The binding site on this DUF6848 domain-containing protein from Deinococcus poses a problem of mixed chemistry. Aromatic and aliphatic side chains lie among polar and charged ones, so a binder must cover nonpolar surface while leaving the neighboring polar groups with partners or access to water. All structures and outcomes here come from a structure prediction model, and real binding may differ.

Target sequence: MPEYSPEREDTQLSNQSRASFGGAHASIDGGNQPQTPSKPASAAPTTFAGVSKAKVTEWRSEYGDDRVKLLSVPIGSERQQFIVRGPSKGEYDRYLSEVAKSDRNFDRVNVATRNLFASCLLAPDIDTIRAIWERYPALTNTMTEPVMTMAGTDLEVREETF

Starting design, an 83-residue minibinder: DDDDDEEMRELKREARREFDRYIRRLLRYIDDDSDVIQMLRGAFRQLMDDEDITPAEFKDEFRGIKYAMLGYLDLFKREKAKQ

The two are predicted to dock like this:
Amino acid sequence: MPEYSPEREDTQLSNQSRASFGGAHASIDGGNQPQTPSKPASAAPTTFAGVSKAKVTEWRSEYGDDRVKLLSVPIGSERQQFIVRGPSKGEYDRYLSEVAKSDRNFDRVNVATRNLFASCLLAPDIDTIRAIWERYPALTNTMTEPVMTMAGTDLEVREETF
Amino acid sequence: DDDDDEEMRELKREARREFDRYIRRLLRYIDDDSDVIQMLRGAFRQLMDDEDITPAEFKDEFRGIKYAMLGYLDLFKREKAKQ
Repeated sequence: MPEYSPEREDTQLSNQSRASFGGAHASIDGGNQPQTPSKPASAAPTTFAGVSKAKVTEWRSEYGDDRVKLLSVPIGSERQQFIVRGPSKGEYDRYLSEVAKSDRNFDRVNVATRNLFASCLLAPDIDTIRAIWERYPALTNTMTEPVMTMAGTDLEVREETF
Repeated sequence: DDDDDEEMRELKREARREFDRYIRRLLRYIDDDSDVIQMLRGAFRQLMDDEDITPAEFKDEFRGIKYAMLGYLDLFKREKAKQ
């Protein structure tokens, strides 16, 4: 469907543009004007979670390319975007301390998980995410999984040869 | 419906295998009657017995139990390494 207003009718017509069609061909007229590059990036990529690509690049430079994750989860018919980084050693050690103090109360373990997520959330604001959790509580641990993966839980040490 | 029931059965089967694997690892460090093991088994039993839970909710809650088991494993490994 390259051309949209056919003409018109009957046509097959329209067919006919044939002999003079040639992309190279009929559009010679384009040759008489240099065109500027495509329009400025006003139609360029949108933000992610309200954050520019330049800011994401800055975060990747600061935290490491593999320690900044751009993610989304379904919220009804749409998707909520969010950006997290891997936890620091101090943040993970604090998480473990909170787990150790749970005193057989699994709800407190879940609080520790949410606190770790909140420490690692780069965008959007944490209150936006907490509002989502109030409506969709089954996302809390699911959204934390990338953070736990970047923390290196359950990794295996393999001895290599050289 | 039937597809959802089969998905839930498979989720529960896999969760049981994974839970038992991590409990066996924890038992290298702590006794079977410890408060930590009792808490983890209680949470897992409550999850497995929930007849109204959806597959998405099940996955999310089991992830929480798994994070607790991994966290305790890390804590106990650190404590043993100090000895």

The binder's third helix supplies most of the starting interface, running from target Ala138 and Asn141 past Phe106 to Leu96 and Val99. The second helix meets target Arg104 and Phe106, and the first reaches Asp154. Each variant is compared with the template, the best design up to that point.

## Variant 1: P55I

P55I leaves the predicted ranking essentially unchanged. Neither proline nor isoleucine at this position in the binder's third helix makes a stable contact with the target, so the new hydrophobic side chain has no evident partner. The starting design remains the template.

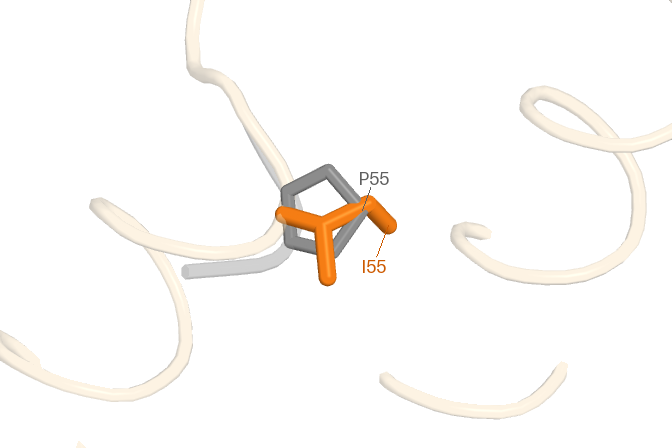
P55I, with no target residue near enough to draw; close-ups show the old side chain in gray, the new one in orange and any target residues in blue. The close-ups each come from a single predicted structure, whose polar contacts are dashed; the text counts only contacts that most of the models share.

## Variant 2: L75K

With L75K, the modelled interface deteriorates sharply. Binder Leu75, in the third helix, rests against target Leu96, Val99 and Ala100, whereas the lysine variant cannot be placed reliably on the target. Burying a charged amine in this nonpolar patch is probably too costly, and leucine stays.

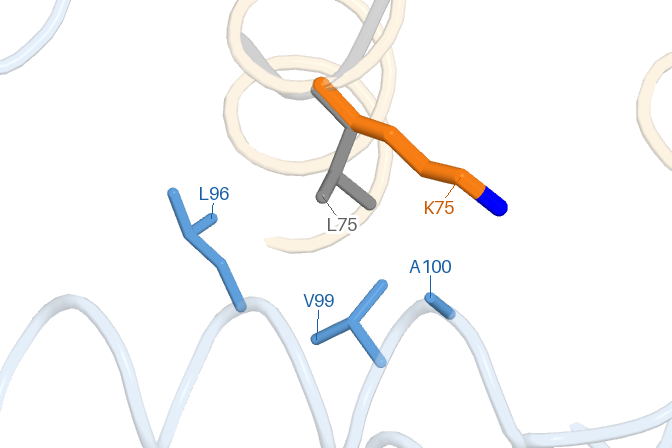
L75K overlaid on the template's pose, with target Leu96, Val99 and Ala100.

## Variant 3: R63F

R63F ranks level with the template. Binder Arg63, in the third helix, lies against target Asn141, Thr142 and Glu145, with a hydrogen bond to Thr142 and a salt bridge to Glu145. Phenylalanine covers the same residues without those bonds, suggesting that they are dispensable. Elsewhere, binder Tyr72 gains contact with target Val109, while binder Ala43 and Tyr67 lose contacts. The change is not adopted.

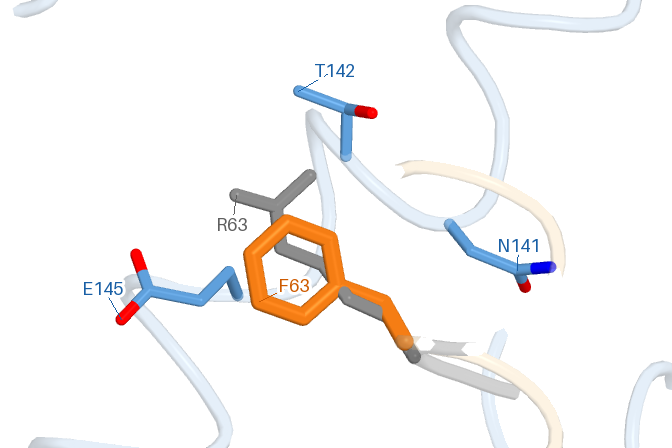
R63F with target Asn141, Thr142 and Glu145.

## Variant 4: M69A

M69A comes out ahead in the prediction and becomes the template. Neither residue at this third-helix position touches the target consistently, so the effect appears indirect. Salt bridges form from binder Arg21 to target Asp154 and from binder Lys66 to target Glu145. Binder Tyr67 gains contact with target Thr144, while binder Tyr22 loses its hydrogen bond to Asp154. The small, helix-favoring alanine may let the helices settle differently, although the contacts do not establish this.

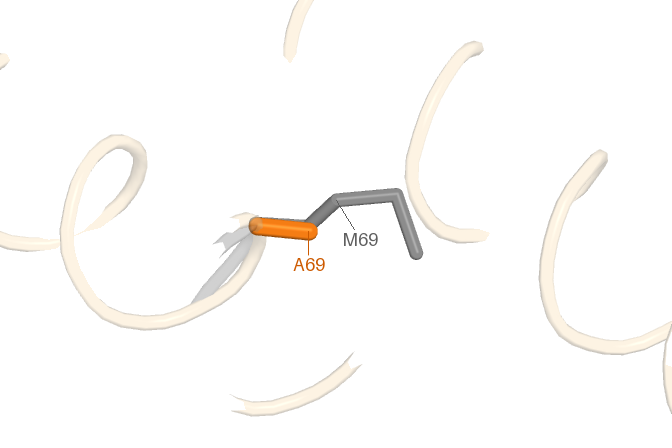
M69A, with no target residue close enough to be drawn.

## Variant 5: L75P

L75P ranks far lower and is discarded. Leucine's packing against target Leu96, Val99 and Ala100 gives way to a complex with no dependable binding arrangement. Proline is shorter and lacks the backbone NH needed for helical hydrogen bonding. Together with the lysine result, this suggests that the patch needs a sizeable nonpolar side chain on an intact helix.

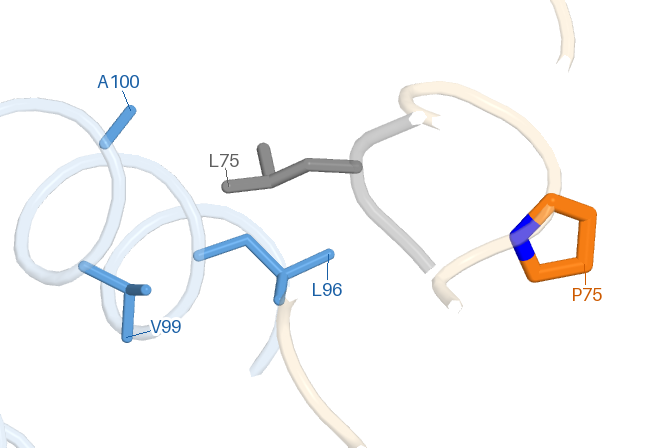
L75P superimposed on the template's pose, beside target Leu96, Val99 and Ala100.

## Variant 6: R63F

On the template carrying M69A, R63F again makes no appreciable difference to the prediction. Phenylalanine keeps contact with target Asn141, Thr142 and Glu145 but gives up arginine's polar bonds. Binder Lys66 also loses its salt bridge to Glu145, and binder Tyr67 loses its contact with target Thr113 and its hydrogen bond to the Asn141 backbone. Covering this surface may matter more than pairing its charge. Arginine is retained.

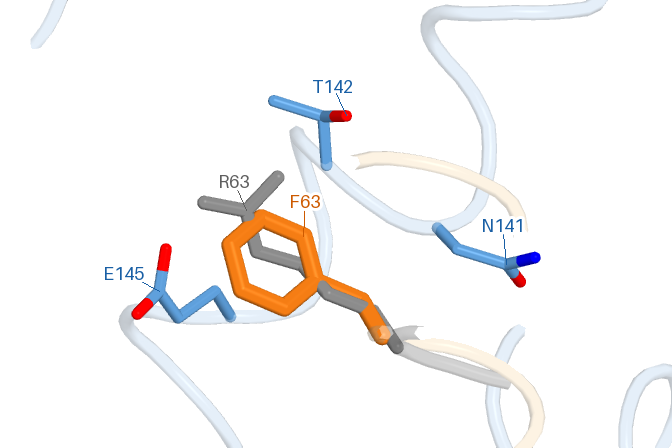
R63F on the M69A template, with target Asn141, Thr142 and Glu145.

## Variant 7: Y67L

The modelled interface holds steady with Y67L. Binder Tyr67, in the third helix, contacts target Thr113, Asn141, Thr144, Glu145 and Met148 and forms hydrogen bonds to Asn141 and Glu145. Leucine keeps only the packing against Glu145 and Met148. Binder Asp60 gains a hydrogen bond to Asn141, while the Arg21 salt bridge and binder Leu75's contact with target Val99 disappear. A smaller nonpolar residue seems sufficient despite these losses, but the template keeps tyrosine.

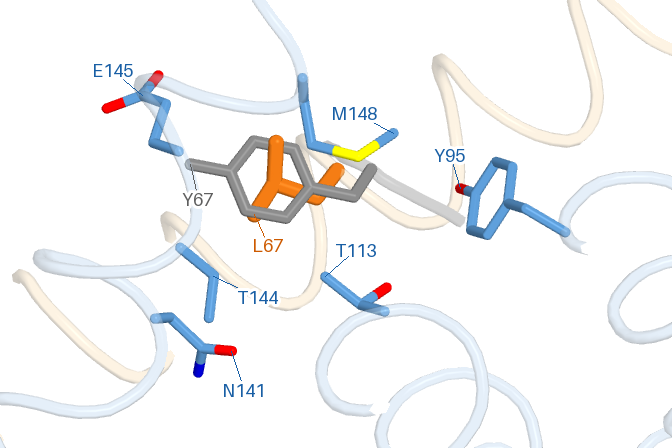
Y67L among target Tyr95, Thr113, Asn141, Thr144, Glu145 and Met148.

## Variant 8: A68S

A68S falls far behind in the prediction and is not kept. Binder Ala68, in the third helix, sits against target Phe106 and Val109; serine retains only Phe106. The Lys66 salt bridge also disappears, as do binder Tyr67's contacts with target Thr113 and the Asn141 backbone. Variant 6 tolerates those same secondary losses, so the likelier cause is local: a hydroxyl pressed against nonpolar surface.

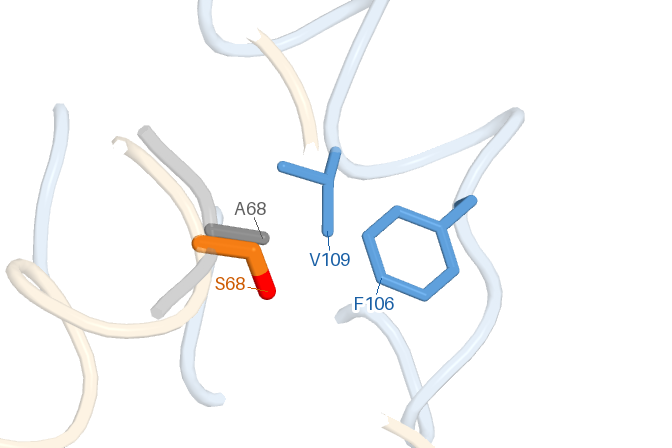
A68S beside target Phe106 and Val109.

## Variant 9: A43V

The modelled interface improves with A43V, which is carried forward alongside M69A. Binder Ala43, in the second helix, only grazes target Phe106, whereas valine packs against it. The added methyl groups plausibly close a gap beside the aromatic ring. The gain comes even though binder Arg21 loses its salt bridge to target Asp154 and binder Arg63 no longer packs against target Thr142.

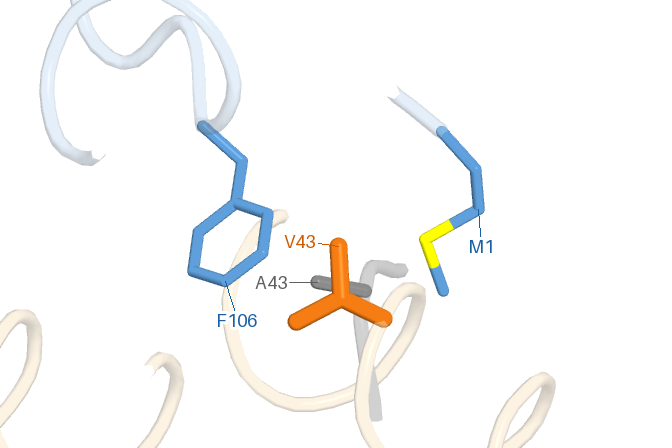
A43V with target Met1 and Phe106.

## Variant 10: Y67R

Y67R ranks far below the template, so tyrosine stays. In place of tyrosine's contacts between target Thr113 and Met148, the prediction offers no trustworthy placement of the binder. Because leucine is tolerated here, losing the ring or its hydrogen bonds is an unlikely explanation. More probably, this partly nonpolar site cannot accommodate a long, charged side chain, even with target Glu145 nearby.

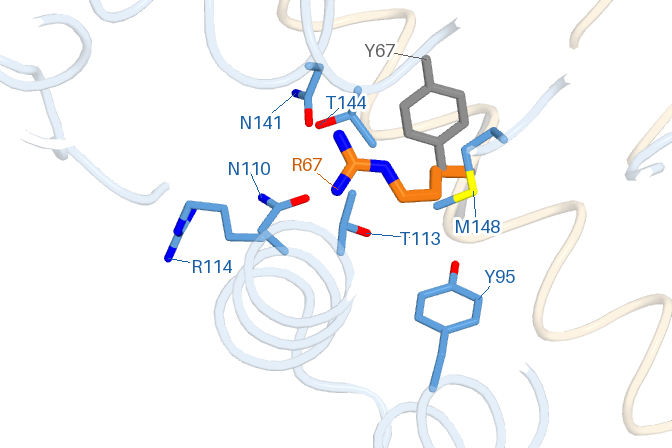
Y67R laid onto the template's pose, with target Tyr95, Asn110, Thr113, Arg114, Asn141, Thr144 and Met148.

## Variant 11: R21K

R21K neither raises nor lowers the ranking noticeably. In this template, binder Arg21 in the first helix has no persistent target contact, and lysine keeps the charge without making one. Binder Arg63 regains its packing against target Thr142, to no evident benefit. The template is unchanged.

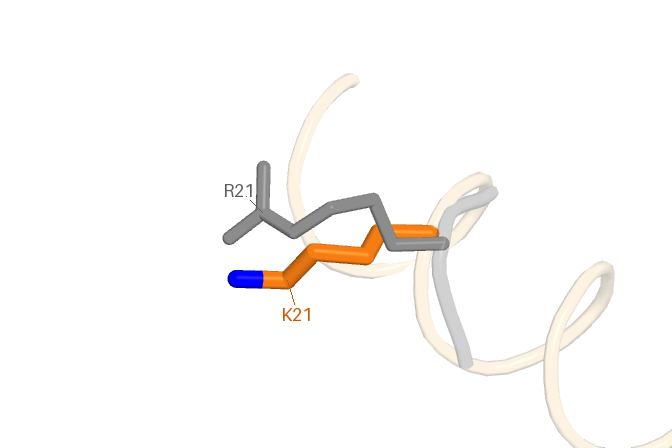
R21K, with no target residue within drawing range.

## Variant 12: E61Q

The prediction for E61Q is about even with the template's. Neither glutamate nor glutamine at this position in the binder's third helix engages the target steadily, which probably explains why removing the charge matters little. Glutamate remains.

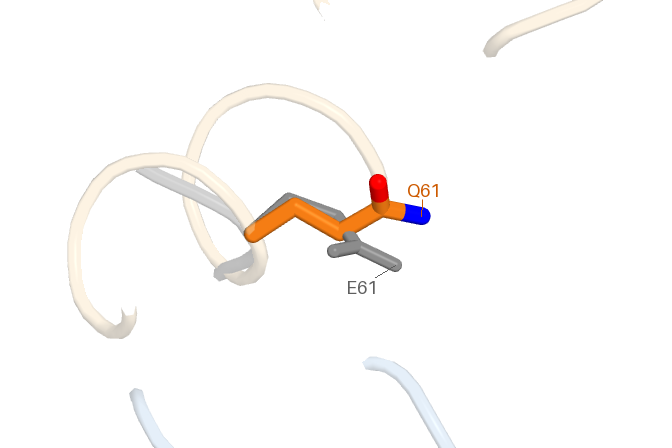
E61Q, which has no target residue close enough to show.

## Variant 13: G64E

G64E causes a large deterioration in the modelled interface and is rejected. Binder Gly64, in the third helix, lightly touches target Phe106, Asn110 and Asn141; with glutamate, the binder's position becomes uncertain. The helix probably passes too close to the target to admit a long, charged side chain, though this variant cannot separate size from charge.

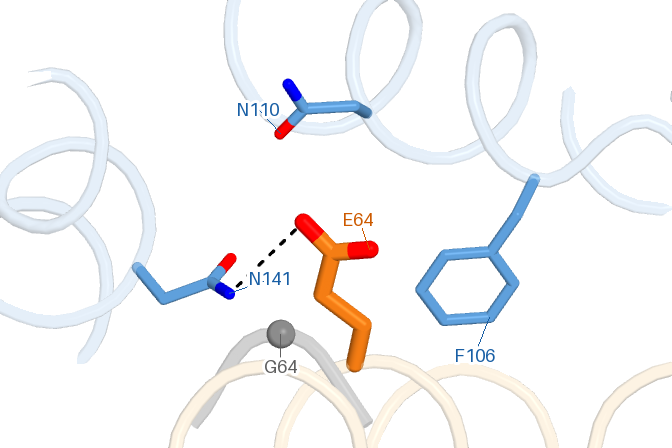
G64E near target Phe106, Asn110 and Asn141.

## Variant 14: G71A

G71A ranks higher and joins M69A and A43V in the template. Binder Gly71, also in the third helix, makes only marginal contact with target Tyr95 and Leu96, while alanine packs against Tyr95 and Val99. Its methyl group likely fills a small hydrophobic space, and alanine's greater helix propensity may also help.

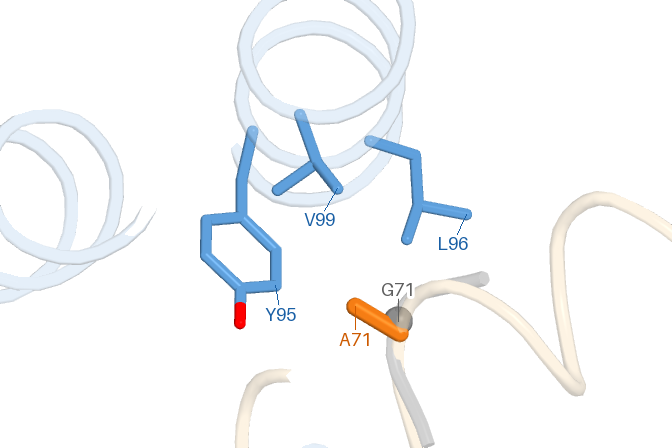
G71A with target Tyr95, Leu96 and Val99.

## Variant 15: D60W

D60W comes out far behind in the prediction, and aspartate is kept. Binder Asp60, in the third helix, lies against target Ala138 and Asn141 and forms hydrogen bonds with the Asn141 and Thr142 backbone and the Thr142 side chain. Tryptophan retains only the Ala138 contact and a hydrogen bond from its own backbone to Asn141. The bulky indole apparently cannot replace a compact carboxylate that accepts hydrogen bonds from this stretch of target helix.

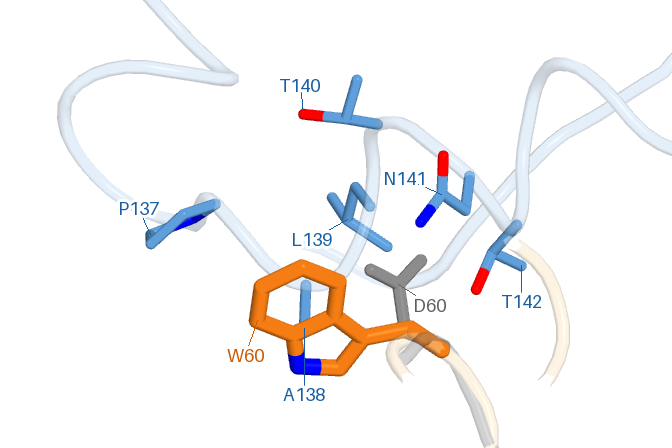
D60W with target Pro137, Ala138, Leu139, Thr140, Asn141 and Thr142.

## Final design and site preferences

The best design is variant 14, carrying A43V+M69A+G71A. It ranks far higher than the starting design, and its interface is predicted with confidence.

Final sequence: DDDDDEEMRELKREARREFDRYIRRLLRYIDDDSDVIQMLRGVFRQLMDDEDITPAEFKDEFRGIKYAALAYLDLFKREKAKQ

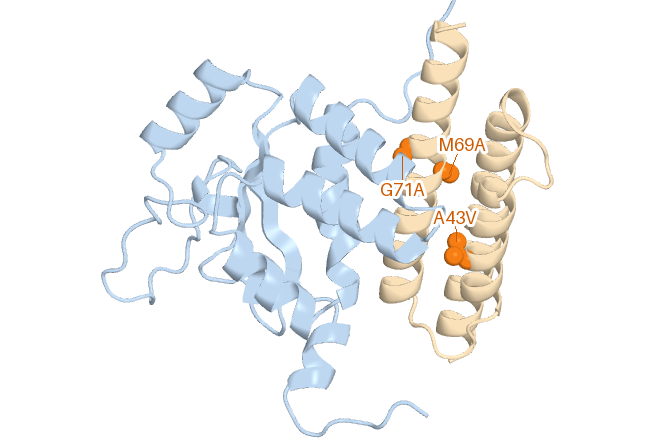
The final complex, with the target in pale blue, the binder in pale orange and the side chains that differ from the start as orange spheres.

The predictions favor closely fitted nonpolar side chains against the target's hydrophobic surface: binder Leu75 on Leu96, Val99 and Ala100, binder Ala71 on Tyr95 and Val99, and binder Val43 and Ala68 on Phe106. Binder position 67 accepts tyrosine or leucine beside target Met148, and position 64 probably needs to stay small. Alanine is preferred to methionine at position 69, apparently for indirect reasons.

Among the polar contacts, the predictions most clearly favor binder Asp60, with its hydrogen bonds to target Asn141 and Thr142. The salt bridges from binder Arg21 and Arg63 appear expendable, while those from binder Arg25, Asp35 and Arg78 are not directly tested. The changes tried at positions 21, 55 and 61, which lack stable target contacts, have little effect. The predictions argue against long charged side chains at binder positions 64, 67 and 75, a hydroxyl at 68, proline at 75 and a bulky aromatic at 60.